The target is mannose-6-phosphate isomerase from bacteria.

Target sequence: MKEKMKKSNFNEDIVKLAQKNDYFRRVLLTTELSQLVVMSIQPGEDIGEETHDGIDQILSIVSGAGAAMIEGVTSPVKAGSVVVVPAGTRHNFVNTGKEPLKLYTVYAPPDHKDDTVHRTKADALTDPNEQHEE

Starting minibinder sequence: RRRRRRRRRRRRRRRRRRRRRGEGGDNFNYDLYDYMLKSAEELKGDPDERPIIKSFIKYLKNKLKNDKHLTKKERKFIKEVIKELREMLASQ

Backbone model:
């Protein structure tokens, strides 16, 4: 799925890629300054509360319904919503609906190792590459 | 008669939760819980009703356990939402 040619000529229908993705997290493209990721979040599941030092995140909802929690302020999200999380901002995203929450997100700069795939949230929580990259 | 009183109390709880949003701490937003309760009500009769409600309860229990920013008042409110979701499961 991910190929070296994607980095040099990536031009895809991101809505279709996000909708087809059933994995909790799948890195699609990593460049020097940005990283494109698709996610699928099950009902009642969250991405996990995080703060990204030195990394901005832009998250765009493709389908489903949920809530964005930004520095403790909760707002609804739905298809077409975009949420910008500046570096250092405490955030989470929760699927409060009945269907999978399909989304794509851009980290600037990259947050995850290239080619990272987490089939489930449990896989993400136990991935040694996500624990500490120092 | 009993069912009617129960519906009125649920509506009053929802209105009070909305009012608390404006009066509570700046960072605590009650809307998350209203979204979960609304979704649970819309799932009535849906084959996925039980597993989704259980997922909501699991999320809320984990939030109570792990969220270091919750006040005592907020913790009590989340416990009330869990109780309401459990009552929905028990009525099935």
């Amino acid at each position: 799925m991910k190929e070296k040619m994607k980095k040099s000529n990536f031009n895809e229908d991101i809505v279709k890629l996000a909708q087809k993705n059933d994995y909790f997290r799948r890195v699609l493209l990593t460049t020097e300054l940005s990283q494109l990721v698709v996610m699928s979040i099950q009902p009642g599941e969250d991405i996990g509360e995080e703060t990204h030092d030195g990394i901005d995140q832009i998250l765009s909802i493709v389908s489903g319904a949920g809530a964005a929690m930004i520095e403790g302020v909760t707002s609804p999200v739905k298809a077409g919503s975009v949420v910008v999380v500046p570096a250092g901002t405490r955030h989470n995203f929760v699927n409060t609906g009945k269907e999978p929450l399909k989304l794509y997100t851009v980290y600037a700069p990259p947050d995850h190792k290239d080619d990272t795939v987490h089939r489930t949230k449990a896989d993400a929580l136990t991935d040694p590459n996500e624990q500490h990259e120092e | 008669r009993r069912r009617r009183r129960r519906r009125r109390r649920r509506r009053r709880r929802r209105r009070r939760r909305r009012r608390r949003r404006g009066e509570g701490g700046d960072n605590f937003n009650y809307d998350l819980y209203d979204y979960m309760l609304k979704s649970a009500e819309e799932l009535k009769g849906d084959p996925d009703e039980r597993p989704i409600i259980k997922s909501f309860i699991k999320y809320l229990k984990n939030k109570l356990k792990n969220d270091k920013h919750l006040t005592k008042k907020e913790r009590k409110f989340i416990k009330e939402v869990i109780k309401e979701l459990r009552e929905m499961l028990a009525s099935q």

Every structure and binding effect described here is predicted by computation rather than measured.

## Candidate 1

In the starting binder, loop residue D31 grazes target T74, and I52 in helix 3 rests against target P43 and K98. Are D31S and I52L bad news for binding?

Prediction: Yes, binding is expected to suffer, and no reliable pose emerges. Leucine branches differently from isoleucine and may fit less well, but neither mutation is tested alone.

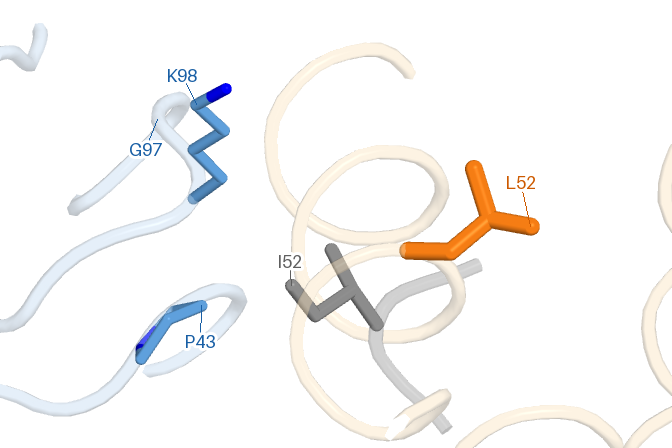
I52L is overlaid on the earlier pose near target P43, G97 and K98, with the old side chain gray, the new one orange and target residues blue. The close-ups each come from a single predicted structure, whose polar contacts are dashed; the text counts only contacts that most of the models share.

## Candidate 2

Binder D31, at the edge of target T74, and binder I52, against target P43 and K98, change again. Can D31Q with I52L be regarded as beneficial?

Prediction: No, modelled binding is far weaker, with no dependable pose. Only position 31 differs from candidate 1, suggesting that glutamine suits it less than the shorter serine.

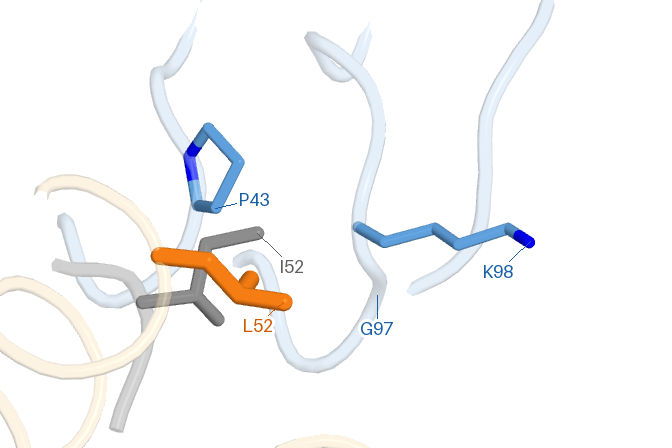
I52L is overlaid on the earlier pose beside target P43, G97 and K98.

## Candidate 3

Binder loop residue N29 brushes target T74. In helix 3, F56 contacts target G44 and T96, while Y59 contacts target D46 and V94. Do N29Q, F56M and Y59Q impair binding?

Prediction: Yes, computed binding is impaired and the binder's placement is uncertain. Trading two aromatic rings for flexible chains probably removes useful packing surface.

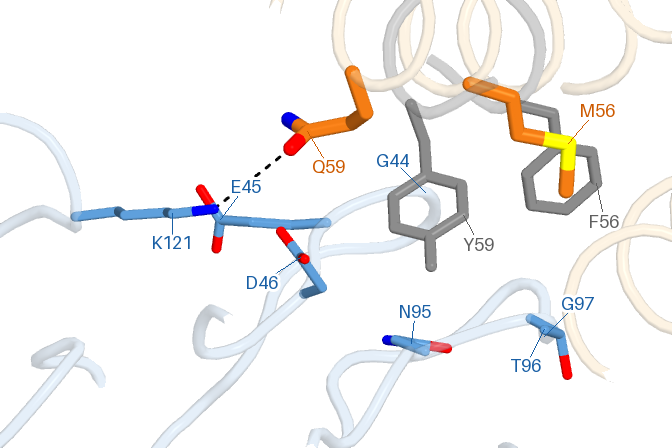
Y59Q and F56M are shown near target G44, D46 and T96.

## Candidate 4

The binder's own D46, in a loop, has no lasting target contact, while its S55 in helix 3 lies against target G44. Would I regret ordering D46E with S55D?

Prediction: Probably, as predicted binding drops sharply and no clear pose forms. Aspartate may be costly here because target G44 offers nothing to balance a partly buried charge.

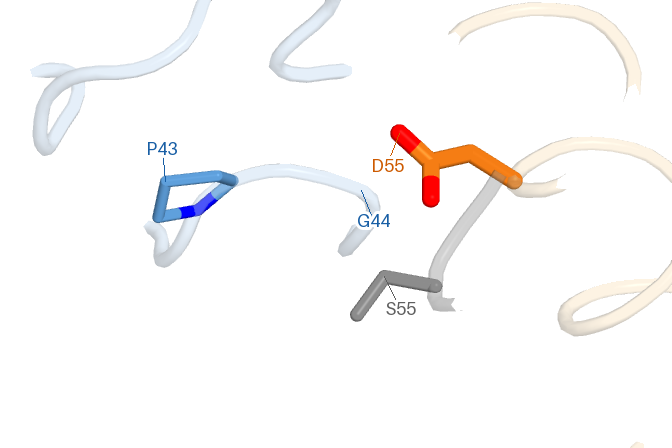
S55D is shown beside target P43 and G44.

## Candidate 5

Binder L32 in helix 2 lightly touches target A67, M69, T74 and T96, and binder I52 meets target P43 and K98. Do L32Q and I52W spell trouble?

Prediction: Yes, binding is expected to suffer badly, and the pose is unresolved. A polar glutamine may suit this partly nonpolar patch poorly, or tryptophan may be too bulky.

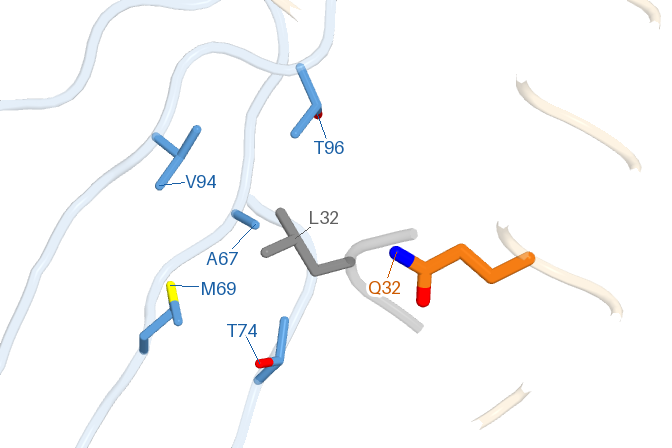
L32Q is overlaid on the earlier pose among target A67, M69, T74, V94 and T96.

## Candidate 6

Binder L43 in helix 2 leans on target K98, and binder S55 on target G44. Can L43Y with S55D be considered helpful?

Prediction: No, the pair is highly detrimental to modelled binding, leaving no trustworthy pose. A second large loss involving S55D casts suspicion on the aspartate, though the larger tyrosine could contribute.

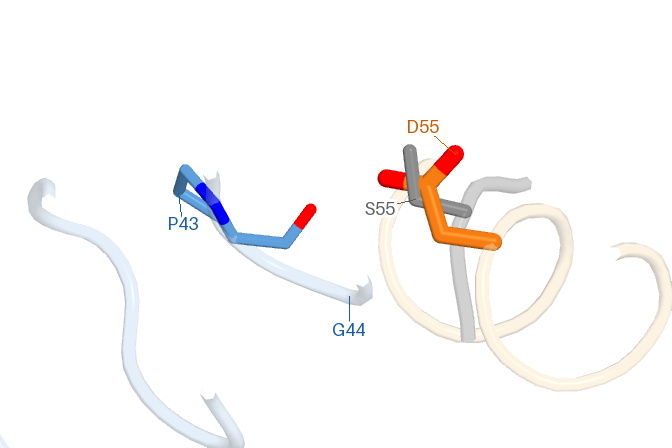
S55D appears with target P43 and G44.

## Candidate 7

In binder helix 2, Y35 covers target A67, P76 and T96, and S39 hydrogen-bonds to the backbone of target T96. Binder D46 has no regular target partner. Do Y35V, S39Y and D46W weaken binding?

Prediction: Yes, computed binding is much weaker, and the binder cannot be placed reliably. Valine probably cannot span the patch the ring covers, and tyrosine may be too large to reproduce serine's hydrogen bond.

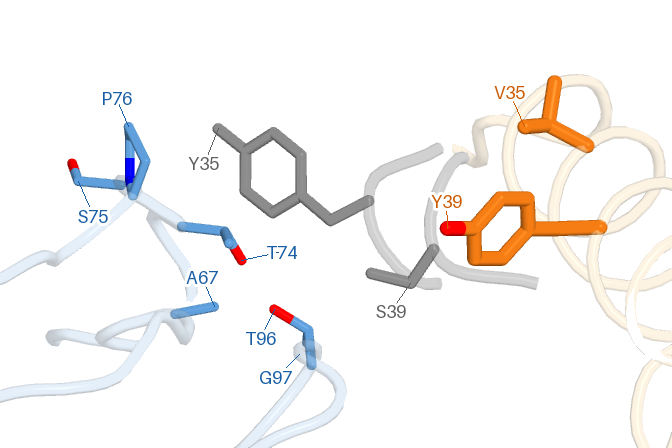
Y35V and S39Y are overlaid on the earlier pose near target A67, P76 and T96.

## Candidate 8

Binder loop residue F28 skims target G72, and binder D46 makes no consistent contact. Binder Y59 sits on target D46 and V94. Would I be sorry to order F28S, D46Y and Y59Q?

Prediction: Probably, since predicted binding gets far worse, with no convincing pose. As in candidate 3, losing the Y59 ring is a plausible cause, although other mutations again accompany it.

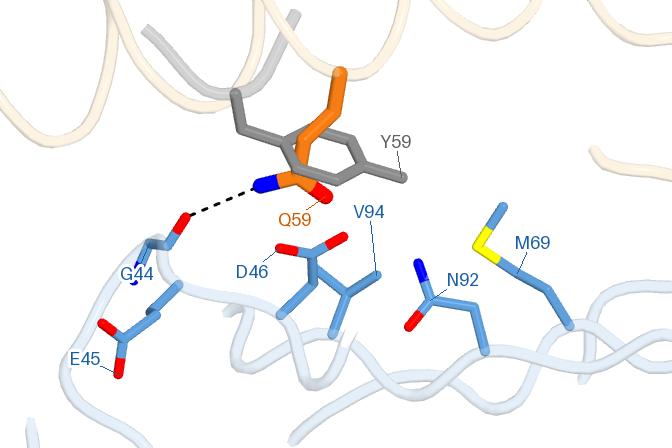
Y59Q is shown near target G44, D46 and V94.

## Candidate 9

Binder F28 just reaches target G72, binder S39 bonds to the target T96 backbone, and binder I52 contacts target P43 and K98. Are F28N, S39K and I52F bad news?

Prediction: No, the news is neutral. Modelled binding is about the same, and the starting design remains the running best.

In a different pose, binder N28 lies against target G72 and hydrogen-bonds to its backbone and to target E49. Binder K39 has no stable contact, and binder F52 rests on target T96. The gains may simply offset the losses.

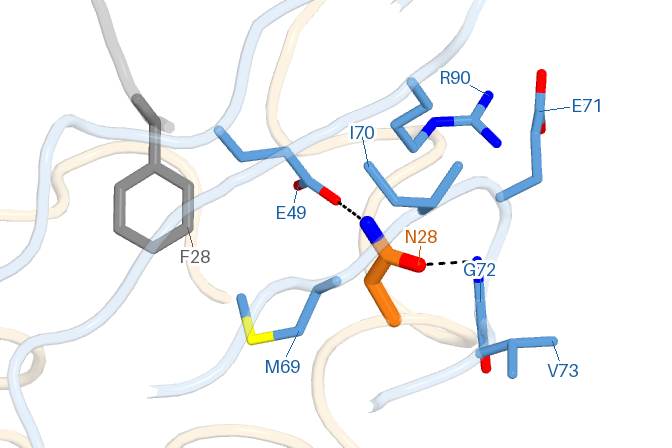
F28N is shown near target E49 and G72, with the old binder overlaid on the new pose.

## Candidate 10

Binder D46 lacks a steady target partner, whereas binder Y59 presses against target D46 and V94. Can D46Q with Y59I be counted as beneficial?

Prediction: No, binding is expected to weaken, and the pose is uncertain. Isoleucine is hydrophobic, so the result hints that position 59 also needs tyrosine's reach, flat ring or hydroxyl.

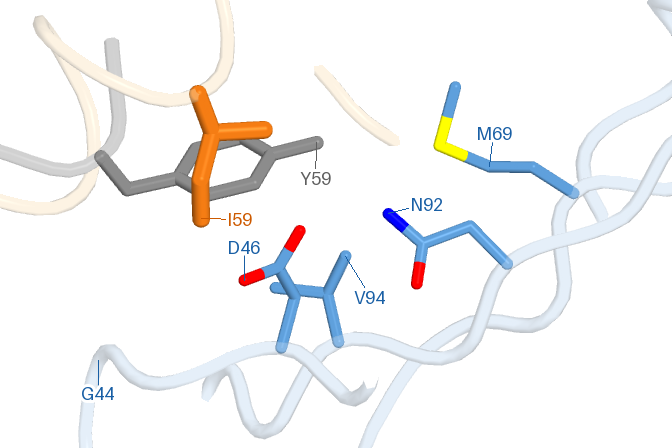
Y59I is shown near target G44, D46 and V94.

## Candidate 11

Binder D31 grazes target T74, binder L43 contacts target K98, and K83 in binder helix 4 has no lasting contact. Do D31S, L43V and K83G impair binding?

Prediction: No, they improve computed binding, and all three carry forward in the new running best.

The pose changes, and binder S31 hydrogen-bonds to target T74 and to the backbones of target G72 and T74. Binder V43 and G83 make no steady contact. Serine's short hydroxyl probably lets the loop nestle against the target backbone, though its effect is not isolated. Its presence here also makes I52L the likelier culprit in candidate 1.

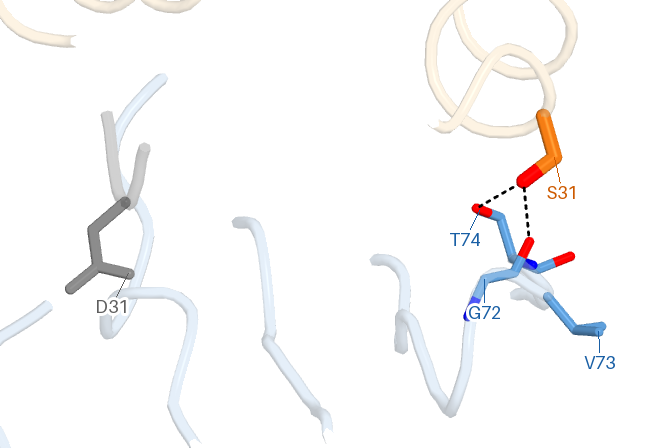
D31S is shown beside target G72, V73 and T74, with the old binder overlaid on the new pose.

## Candidate 12

In the running best, loop residue E23 has no regular contact, Y35 covers target A67, T74, P76 and T96, and I52 meets target K98. Would I regret ordering E23S, Y35F and I52L?

Prediction: Probably, because predicted binding falls steeply and no reliable pose remains. I52L recurs in a losing candidate, but its effect cannot be separated from those of its companions.

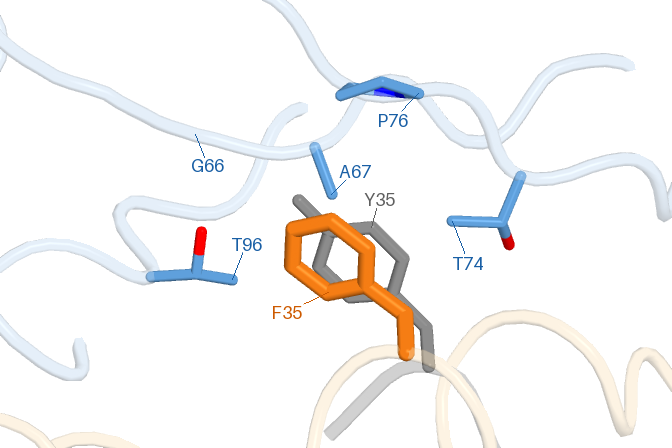
Y35F is shown among target G66, A67, T74, P76 and T96.

## Candidate 13

Neither F28 in the binder's loop nor S39 in its helix 2 now touches the target consistently. Do F28A and S39Q spell trouble?

Prediction: No, the news is good. Modelled binding rises, and both mutations join the running best.

As the pose shifts, binder A28 brushes target E49, M69, G72 and T74, while binder Q39 has no steady partner. Binder L32 gains packing against target V94. Binder R19 loses its packing and salt bridge with target E49, and binder N29 leaves target G72. Removing a bulky ring may let the binder settle better, but these mixed changes do not clearly explain the gain.

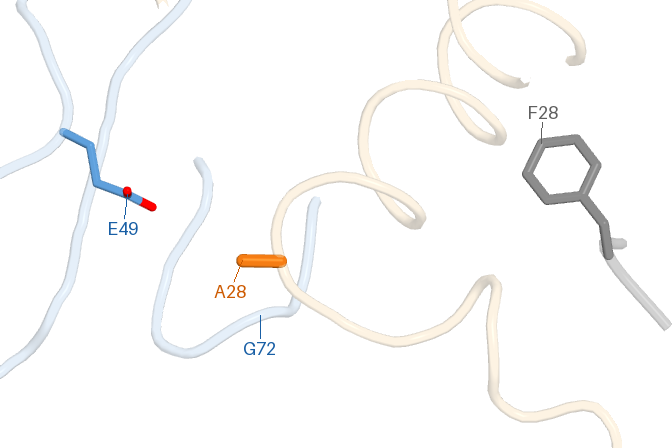
F28A is shown near target E49 and G72, with the old binder overlaid on the new pose.

## Candidate 14

Binder S55 now touches target P43 and hydrogen-bonds to the target G97 backbone. Binder Y59 lies across target G44, D46 and V94, hydrogen-bonding to that aspartate. Can S55R with Y59M be regarded as beneficial?

Prediction: No, computed binding is far poorer, without a dependable pose. Methionine cannot donate tyrosine's hydrogen bond, and arginine may crowd a site that fits serine.

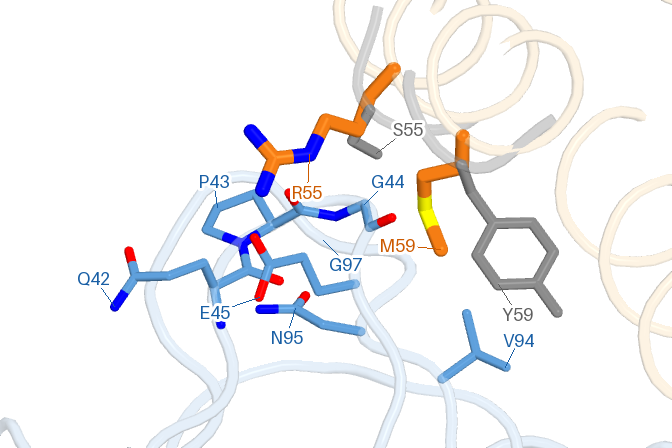
S55R and Y59M are overlaid on the earlier pose near target P43, G44, V94 and G97.

## Candidate 15

In binder helix 3, D48 rests against target K98, while Y59 contacts target G44, D46 and V94 and bonds to the aspartate. Do D48E and Y59Q harm binding?

Prediction: Yes, binding is expected to be severely impaired, and the pose is unresolved. Every candidate replacing Y59 has lost ground, which suggests that tyrosine matters, although it never changes alone.

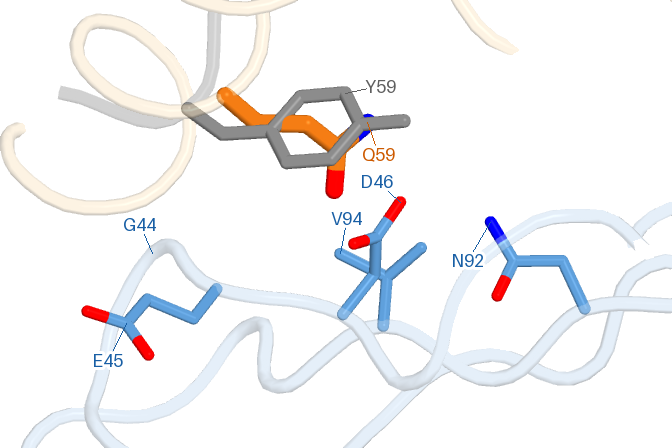
Y59Q is overlaid on the earlier pose near target G44, D46 and V94.

## Candidate 16

Binder Y35 sits on target A67, T74 and P76, and binder I52 only skims target T96. E74 in binder helix 4 has no stable contact. Would I be sorry to order Y35F, I52L and E74D?

Prediction: Probably, as predicted binding gets worse and the running best stands.

In a shifted pose, binder F35 keeps tyrosine's partners and adds target T96, binder L52 meets target G97, and binder D74 still has no steady partner. These contacts do not explain the loss, though I52L is again a suspect.

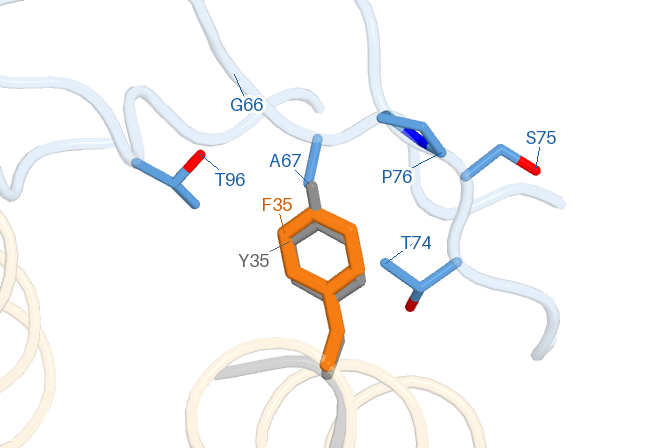
Y35F is shown near target A67, T74, P76 and T96.

## Candidate 17

In binder helix 2, Y35 contacts target A67, T74 and P76, while K38 has no lasting contact. Are Y35F and K38D bad news for binding?

Prediction: No, modelled binding rises, and both mutations enter the running best.

Binder F35 keeps those contacts and adds target T96, while binder D38 makes no steady contact. The pose shifts, and binder Y30 settles against target T74, forming hydrogen bonds that include a backbone-to-backbone link. Binder S31 loses bonds to target T74 and the target G72 backbone, and binder S55 leaves target P43.

The ring at position 35 apparently works without its hydroxyl, which points toward the companion mutations in candidates 12 and 16. The gain here cannot be assigned to either mutation alone.

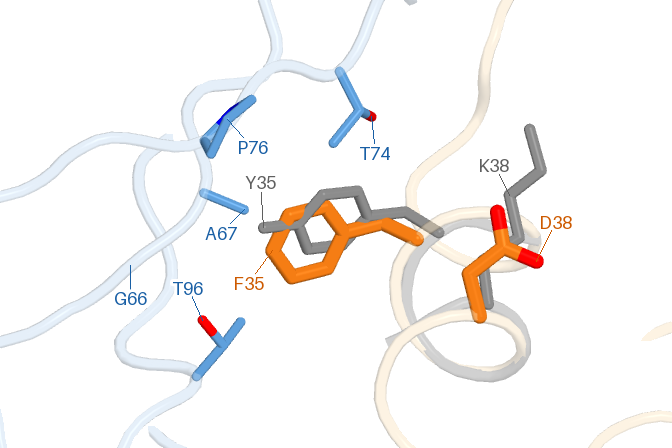
Y35F and K38D are shown with target G66, A67, T74, P76 and T96.

## The final design

Candidate 17 is the overall best, carrying F28A, D31S, Y35F, K38D, S39Q, L43V and K83G. It is predicted to bind far better than the start, with a confidently modelled interface.

Final sequence: RRRRRRRRRRRRRRRRRRRRRGEGGDNANYSLYDFMLDQAEEVKGDPDERPIIKSFIKYLKNKLKNDKHLTKKERKFIKEVIGELREMLASQ

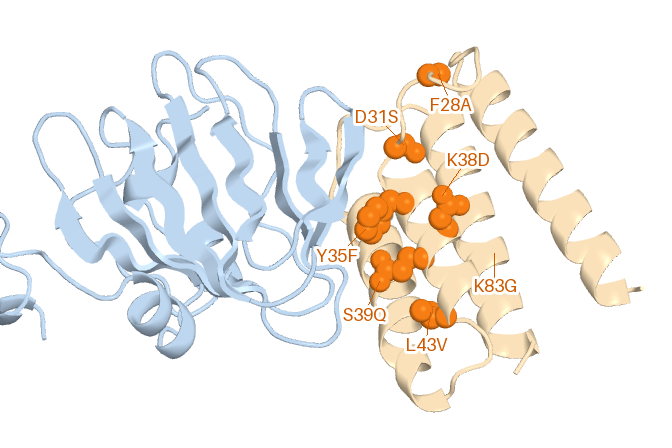
The whole final complex shows the target in pale blue, the binder in pale orange and side chains that differ from the start as orange spheres.

The predictions favor aromatic anchors on two binder helices. At position 35, a ring such as phenylalanine covers target A67, T74, P76 and T96. At position 59, tyrosine spans target G44, D46 and V94 and hydrogen-bonds to the aspartate. Nonpolar binder side chains support them: L32 on target M69 and V94, I52 on target K98, and F56 on target T96.

Polar contacts complete the modelled interface. The backbones of binder Y30 and L32 bond to target T74, while binder N29 rests on neighbouring target V73. Target K98 bonds to the backbone of binder D48 and forms a salt bridge with binder E49. Small residues at binder positions 28 and 31 accompany the gains.

Because mutations come in groups, what to avoid is an inference. The predictions disfavor binders that replace Y59, lose the ring at 35 or 56, put glutamine at 32, place leucine or tryptophan at 52, or swap S55 for a larger, charged side chain.